The binder covered a largely helical surface of uracil-DNA glycosylase from Sphingomonas. There, a helix near the target's N-terminus and helices from much later in the chain presented tryptophans, leucines and alanines, interspersed with positively charged side chains. The binder was a 67-residue minibinder with three helices. All structures and outcomes described here were predicted by computer, and none was checked in the laboratory.

Target sequence: MYDAAALSALEWWRLAGVDMIVDEAPRNWLRPTPSVPAGSSSAPAAAPSAVPAPAAAPESLPATLDTFRQWLAGAPGLPGDASSRILPVGNPASGLMLLGDMPESDDVRAGQLFSGDLGRLFDRMLAAIGRDRASIYLAALAPGRPAGGRIDPAMLDRLTRIARHHVALAAPRRLLLLGPRPVRALLGLEMAEARGRLHEITLNGVATTAVATFDPQMLYRQPALKAGAWADLRLLLGTAR

Starting binder sequence: MPFTRAEAEDIISEELTPLLPGAKEDQRRFFAGLYDEAVENAGQSEAEAREPAREARHAFYFMFGDD

Structure prediction before any mutation:
């Protein structure tokens, strides 16, 4: 549904495209899209997620973000030895935190989450929302890559408690959860249930607005998922400040 | 001096025109949405129109860029 000015600009694009097509026969013209663009903010505030307090965890975690980062580098029993761990990076004051799953092998070699071709995709994803790596706070649920990429249930419980504490310390206004494990850790939901809406969560008395989306590895392997990821990023951008 | 919708549309078209050559049907449909959103988000100056146009271009690259 476009006003007359939008239709004129759209027709200009169509005509320019026809000029670039040098086929033997006329082709059907592209019709204006019959659908409105994805969601004029029809996502009212999501139902609050009441997550059980993690007070049952016996582990004493550092109380500040700086001491937490130092602790994470050497914490015993977490995936990856100290030389292979990738610590959180970027700007905690940015108000936007991204939580991924774990480093890939290329990430470990580079010392950076989302490296190589995947890194180019991730950087384009950030640019699409007006951000870069310097204007987000980026971390992984697991600071290092376990052998075979497997995380047993007890380790996942520990990483979940650590991640919830971490998010509370970073205190982002917005939290983007990348992939099924971070989504389960922070929301207690599967991807199908979590995607498509805002989640208001409170962690240690700190409120944040979370959005679930696919991890960059899934998008790299399955580009068809990018349309859904774009819708998730639009939902994140539409949150009130 | 008031900044008009037509001026914003000119800037947005200028920024998005380089994506048009070789655009396929699904890409053109996505363009229509990006164009409309950039026009709606354009502010009241050249810079404030160019910013949403550049964001739209980056969204296109995310969706259809080579990986």
């Amino acid at each position: 549904m476009y006003d007359a000015a939008a239709l004129s600009a759209l027709e200009w694009w169509r005509l320019a495209g026809v000029d670039m097509i040098v086929d033997e026969a006329p082709r059907n013209w592209l019709r204006p899209t019959p659908s409105v663009p994805a969601g004029s903010s029809s996502a009212p505030a999501a139902a609050p997620s009441a997550v059980p307090a993690p007070a049952a965890a016996p582990e004493s975690l550092p109380a500040t973000l700086d001491t937490f980062r130092q602790w994470l580098a050497g914490a015993p029993g977490l995936p990856g030895d100290a030389s292979s761990r990738i610590l959180p990076v970027g700007n905690p004051a940015s108000g936007l935190m991204l939580l991924g799953d774990m480093p890939e092998s290329d990430d470990v070699r580079a010392g950076q989450l989302f490296s190589g071709d995947l890194g180019r995709l991730f950087d384009r994803m950030l640019a699409a929302i007006g951000r870069d790596r310097a204007s987000i706070y980026l971390a992984a649920l697991a600071p290092g890559r376990p052998a075979g990429g497997r995380i047993d249930p007890a380790m996942l419980d520990r990483l979940t408690r650590i991640a919830r504490h971490h998010v509370a310390l970073a205190a982002p206004r917005r939290l983007l959860l990348l992939g099924p494990r971070p989504v389960r850790a922070l929301l207690g939901l599967e991807m199908a249930e979590a995607r498509g809406r805002l989640h208001e969560i409170t962690l240690n008395g700190v409120a944040t607005t979370a959005v679930a989306t696919f991890d960059p590895q899934m998008l790299y392997r399955q580009p068809a998922l990018k349309a859904g990821a774009w819708a998730d990023l639009r939902l994140l951008l539409g949150t009130a400040r | 001096m008031p900044f008009t919708r037509a001026e914003a549309e000119d800037i947005i078209s200028e920024e998005l025109t380089p994506l048009l050559p070789g655009a396929k049907e699904d890409q053109r449909r996505f363009f229509a949405g990006l164009y409309d959103e950039a026009v709606e988000n354009a502010g009241q100056s050249e810079a404030e129109a160019r910013e949403p146009a550049r964001e739209a271009r980056h969204a296109f690259y995310f969706m259809f860029g080579d990986d």

Each step altered the reference, meaning the best design up to that point, and was judged against it.

The first step made two changes in binder helix 3, E55R and M63V. The starting design could not be placed reliably on the target, so neither old residue had contacts to assign. The pair was computed to be favorable and became part of the reference. The binder now sat in a defined position, with R55 against target I129 and G130, and V63 against target K226, A227 and W230. Arginine's long stem and the compact, nonpolar valine may both have suited these sites, but their contributions could not be separated.

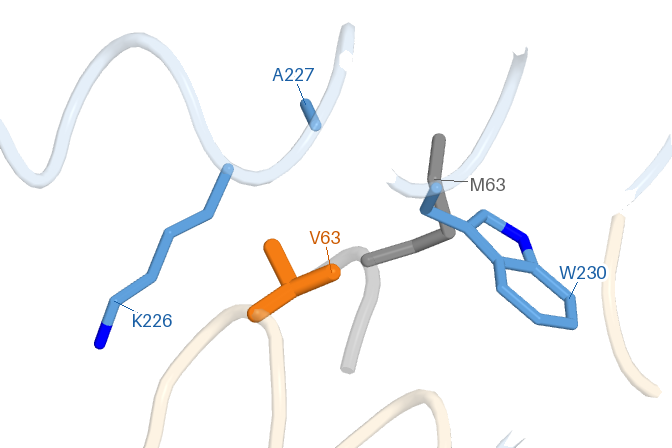
M63V is shown beside target K226, A227 and W230, with the old side chain in gray, the new one in orange and target residues in blue. Only one of the repeated predictions is pictured each time, with dashes for its possible hydrogen bonds; a bond that most other predictions lack is treated as absent in the text.

Step two combined T17V in helix 1 with F62E in helix 3. T17 had rested on target W12, while F62 lay among target L121, R124, M125, L219, A229 and W230. The result was a large predicted loss. The variant had no dependable placement, plausibly because a carboxylate is costly to bury in a mostly hydrophobic pocket, although T17V may have contributed.

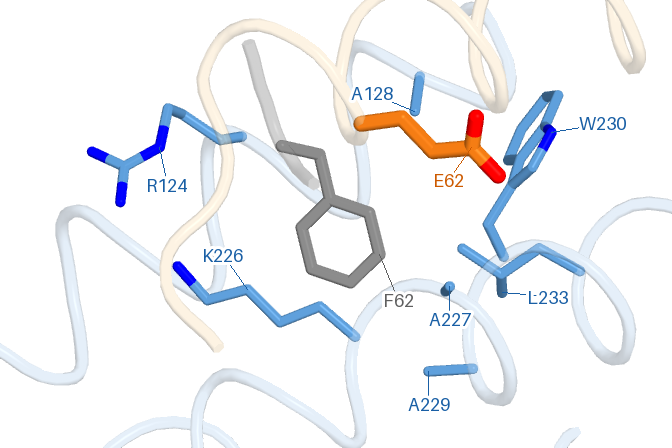
F62E is shown near target R124, A229 and W230, with the variant laid onto the earlier design's pose.

Next came R55Y and, in the binder's C-terminal tail, D66I. R55 had lain against target I129 and G130, and D66 only grazed target R124. Computed binding went down, and the reference was kept. The binder's position became too uncertain for contacts to explain the result, or to show which of the two charged residues was missed.

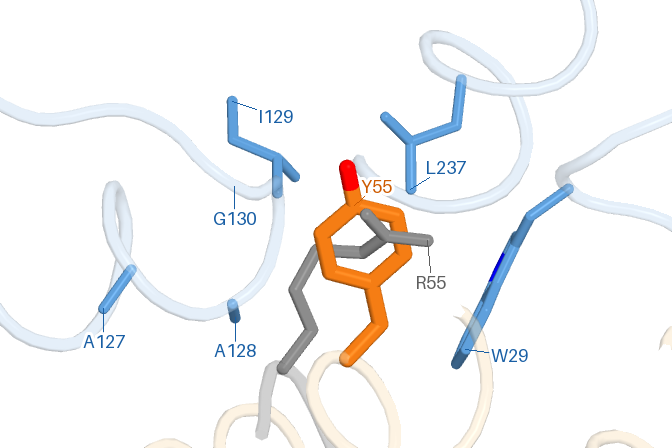
R55Y is shown with target A128, I129, G130 and L237.

Step four made a single change in helix 2, F31L, where the phenylalanine had leaned on target W12. The modelled interface improved, and L31 was carried forward. Leucine kept the contact with W12, while binder T17 gained a hydrogen bond to the same tryptophan and binder L20 reached target L15 and A16. The smaller side chain probably let binder helix 1 settle more closely against this target helix.

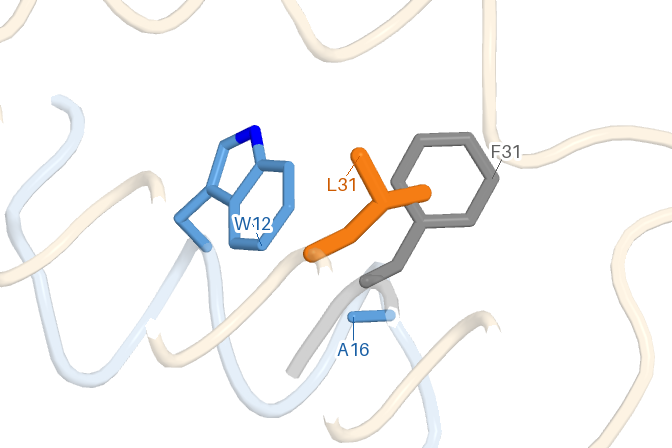
F31L is shown next to target W12 and A16.

Step five paired F62W with D67Y. F62 had occupied its pocket, which now included target L233. D67, at the end of the tail, had touched target L121 and Y220 and formed salt bridges with target R124 and K226. This combination was computed to be strongly unfavorable. W62 stayed in the pocket and made hydrogen bonds involving target L121 and K226, and Y67 still met L121 and Y220, but the salt bridges were gone. Lost charge pairing, crowding by the larger ring, or both could have outweighed the new hydrogen bonds.

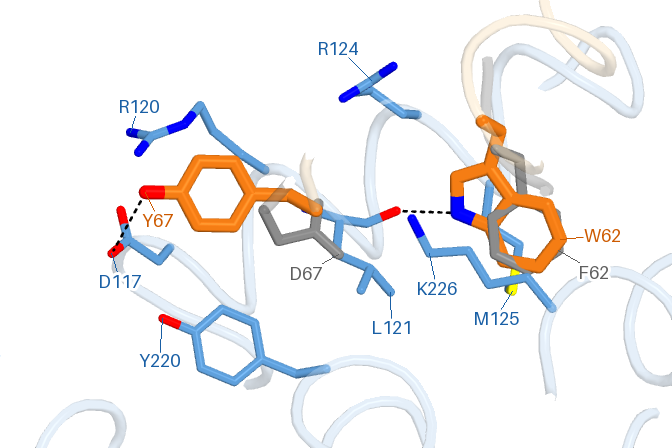
F62W and D67Y are shown among target L121, R124, M125, Y220 and K226.

In step six, E14R in helix 1 accompanied G65D in the tail. E14 had no consistent partner on the target, and G65 used its backbone to hydrogen-bond with target K226. A predicted gain followed, and both changes joined the reference. R14 met target A4, while D65 kept the backbone bond and added a salt bridge to target R124. Binder L20 and P21 also reached target Y2, though F62 lost touch with target L233. An acidic residue is a natural match for this basic patch, but the added packing along helix 1 may have mattered as much.

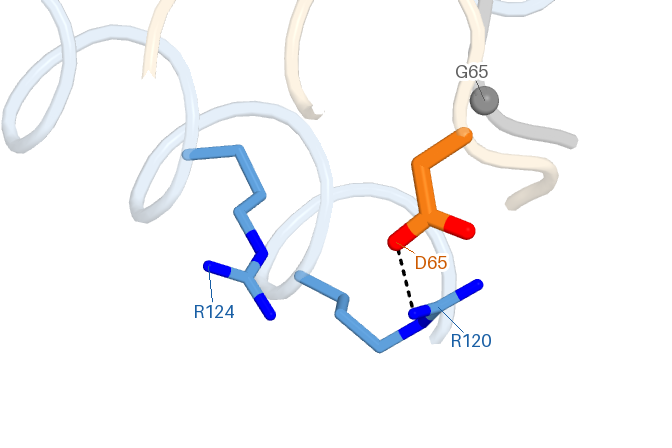
G65D is shown with target R120 and R124.

Step seven introduced R55N and V63K. R55 had stretched across target A128, I129, G130 and L237, and V63 sat against target K226, A227 and W230. The modelled interface deteriorated sharply. N55 touched A128 and hydrogen-bonded to the backbone of G130 but no longer met I129 or L237, and K63 lost W230. Both positions thus gave up nonpolar contact, and the new lysine may also have been repelled by target K226.

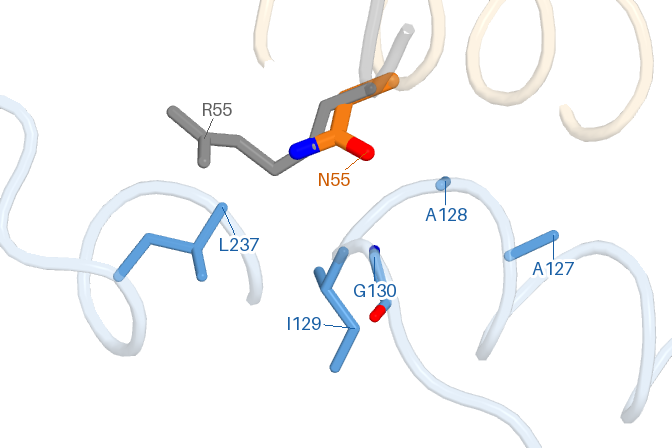
R55N is shown beside target A128, I129, G130 and L237.

Step eight tried R55Q at the same site together with L20R, replacing a leucine that had touched target Y2, W12 and L15. The outcome was a predicted loss. The binder shifted, leaving R20 on target W12 and A16 and Q55 only skimming target A128, I129 and G130, while binder L31 moved from target W12 to W13. Glutamine may have been too short for its site, and arginine too polar to stand in for leucine.

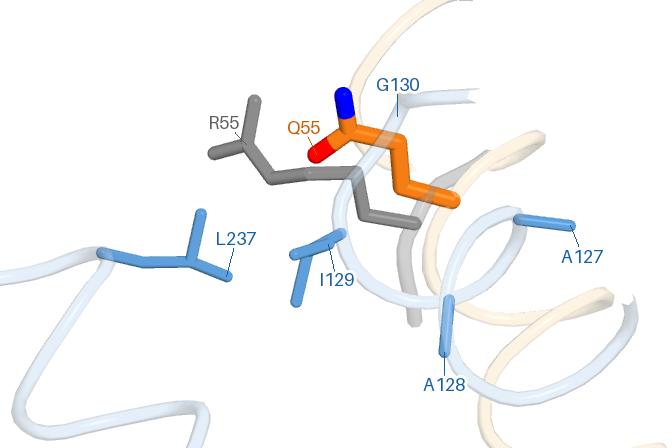
R55Q is shown near target A128, I129, G130 and L237.

T17P was the only change in step nine. In the reference of that moment, this helix 1 threonine lay against target Y2. Computed binding went down steeply. P17 made only faint contact with Y2, and as the binder shifted, its L20 lost target Y2 and W12 and its P21 lost Y2. Proline lacks the amide hydrogen that helical hydrogen bonding requires, so it probably disturbed the segment that presented these residues.

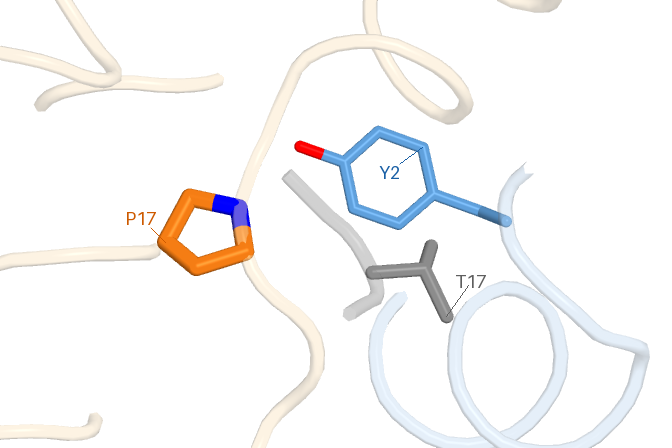
T17P is shown with target Y2, with the old binder laid onto the new pose.

Step ten placed aromatic rings at two positions through L20W and D36F. L20 had contacted target Y2, W12 and L15, and D36, in helix 2, had rested on target W13 and hydrogen-bonded to it. The pair was computed to be highly unfavorable. The binder adopted a different pose, in which neither ring held a lasting contact with the target. The added bulk may not have fitted the original arrangement, however hydrophobic the facing surface was.

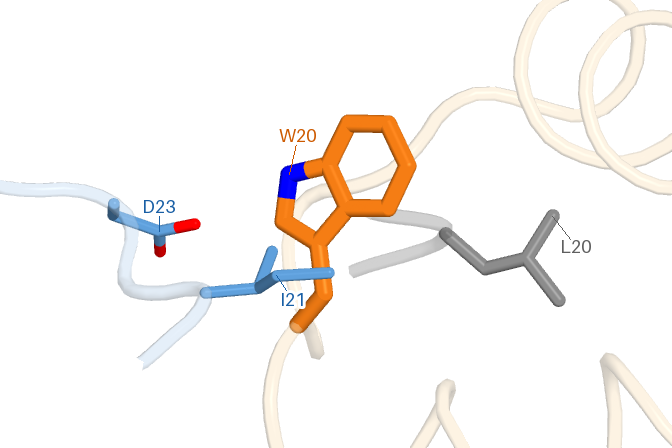
L20W is shown with target I21 and D23, with the old binder laid onto the new pose.

Step eleven combined D36M, at the contact with target W13, and R55T, at the contact with target A128, I129, G130 and L237. The modelled interface deteriorated. M36 still touched W13 but without the hydrogen bond, and T55 retained only I129. As with asparagine and glutamine, a shorter residue at binder position 55 engaged less of the surface, a likely cost, although that position was never changed alone.

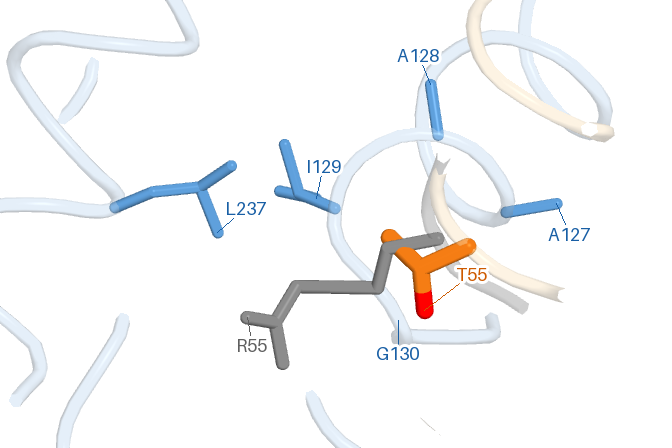
R55T is shown alongside target A128, I129, G130 and L237.

A59Y and D67W made up step twelve. A59, in helix 3, had sat against target W230, and D67 against target Y220. A large predicted loss resulted, and no trustworthy placement of the binder remained. An alanine in direct contact with a tryptophan often has little spare room, so the tyrosine may have pushed the helix away, though the tail change could have shared the blame.

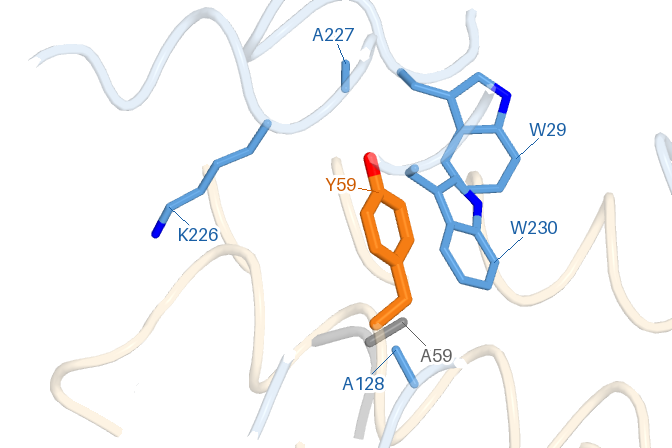
A59Y is shown near target K226, A227 and W230.

Step thirteen used D67W again, this time with R14W. The old residues had touched target Y220 and A4, respectively. Computed binding went down. W67 spread over target R120, R124 and Y220, but W14 merely brushed target Y2, which binder L20 and P21 no longer reached. Broader contact in the tail apparently did not make up for the loss of its negative charge, the looser packing of helix 1, or both.

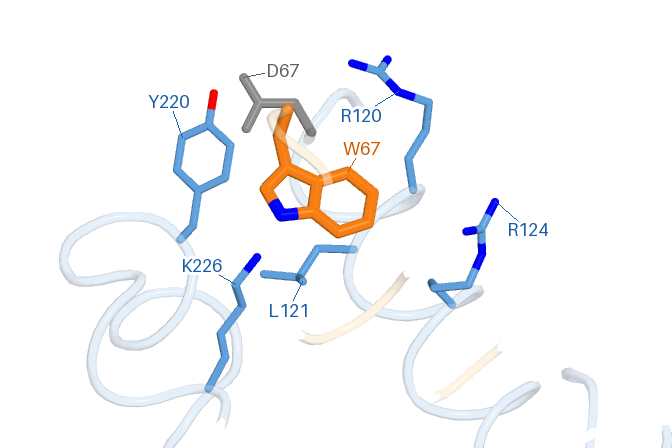
D67W is shown among target R120, L121, R124, Y220 and K226.

Step fourteen, L31F, restored the starting residue where leucine had been resting on target W12. The modelled interface deteriorated greatly. F31 had no stable target contact, and the binder shifted, parting L20 and P21 from target Y2 and breaking the hydrogen bond from binder R28 to the backbone of target A16. With step four, this isolated the preference for leucine in both directions, and suggested that the rigid ring fitted poorly beside W12.

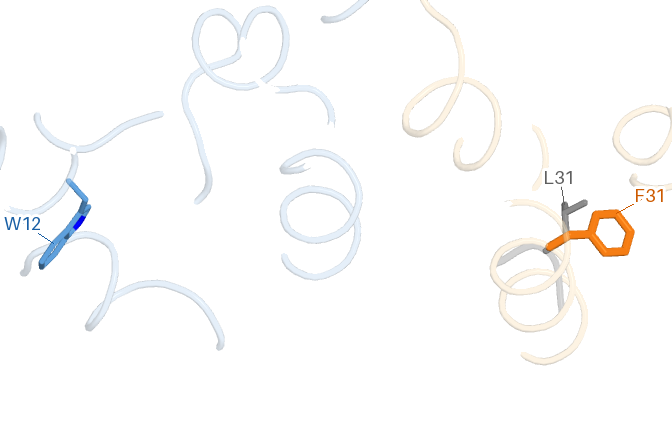
L31F is shown with target W12.

Step fifteen brought together R28W and F62H. R28, in helix 2, had touched target A16 and bonded to its backbone, while F62 filled the pocket around target M125, L219 and W230. The predicted loss was large, and the variant could not be positioned with any certainty. Histidine is smaller and more polar than phenylalanine and probably suited the pocket less well, but replacing R28 may also have been costly.

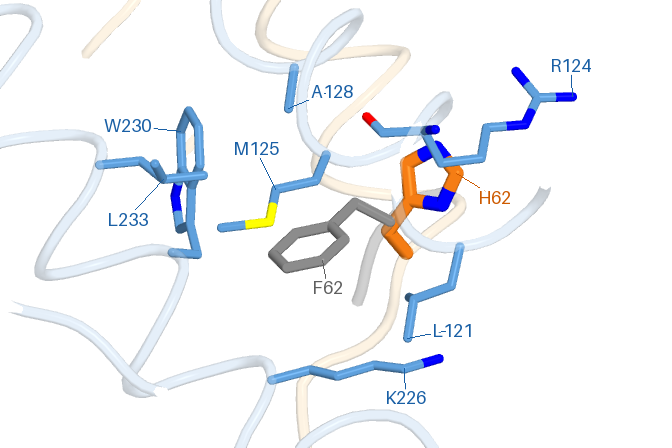
F62H is shown among target L121, R124, M125 and W230, with the variant laid onto the earlier design's pose.

Step sixteen altered helix 2 with L34V and D36R. L34 had lain against target W230, and D36 had been hydrogen-bonded to target W13. Computed binding went up, and this variant became the reference. The binder shifted, with V34 still on W230 and R36 only just reaching W13, while binder P21 lost target Y2 and binder R28 lost target A16. These contacts did not explain the gain, though they indicated that the hydrogen bond to W13 was dispensable here.

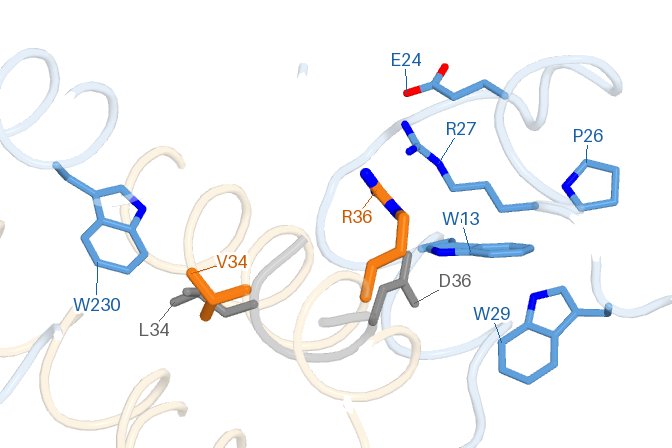
D36R and L34V are shown with target W13, E24, W29 and W230.

Step seventeen combined V63I with D66Y. V63 had contacted target A227 and W230, and D66 lay at the fringe of target R124. These changes were computed to be very unfavorable. I63 met target K226 and W230, and Y66 lay on target R120 and R124, but the binder moved. Its E37 left target R234, its D65 lost the backbone bond to K226, and its D67 lost a salt bridge with R124. The larger side chains seem to have gained local packing at the expense of these polar interactions.

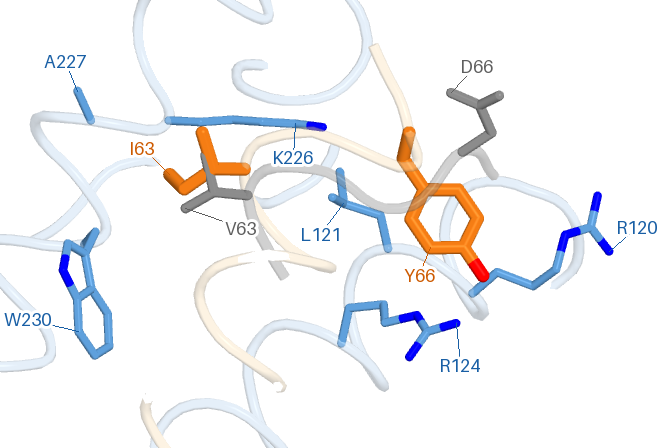
V63I and D66Y are shown with target R120, R124, K226, A227 and W230.

The best design overall was the one from step sixteen, carrying E14R, F31L, L34V, D36R, E55R, M63V and G65D. It represented a large predicted gain over the start, and its interface was modelled with confidence.

Final binder sequence: MPFTRAEAEDIISRELTPLLPGAKEDQRRFLAGVYREAVENAGQSEAEAREPARRARHAFYFVFDDD

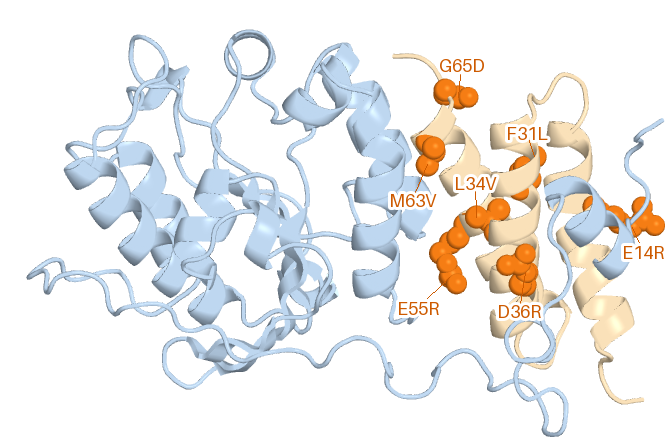
The whole final complex is shown with the target in pale blue, the binder in pale orange and the side chains that differ from the start as orange spheres.

Taken together, the predictions favored a binder that fitted closely around target W12 and W230. At W12, that meant leucines at binder positions 16, 20 and 31, supported by A32, Y35 and a hydrogen bond from S13, with the clearest evidence for leucine over phenylalanine at 31. Around W230, it meant binder F30 and the compact V34, A59 and V63, with F62 in the adjoining hydrophobic pocket. At the edges, the favored binder had a long arginine at 55 reaching target I129, G130 and L237, E37 paired with target R234, and the acidic D65 and D67 facing target R124 and K226.

The predictions argued against proline at binder position 17. They also disfavored replacing F62 or R55, enlarging the residues at 20, 59 or 63, and trading the tail's aspartates for hydrophobic or aromatic side chains, although each of these latter cautions rested on changes made in pairs.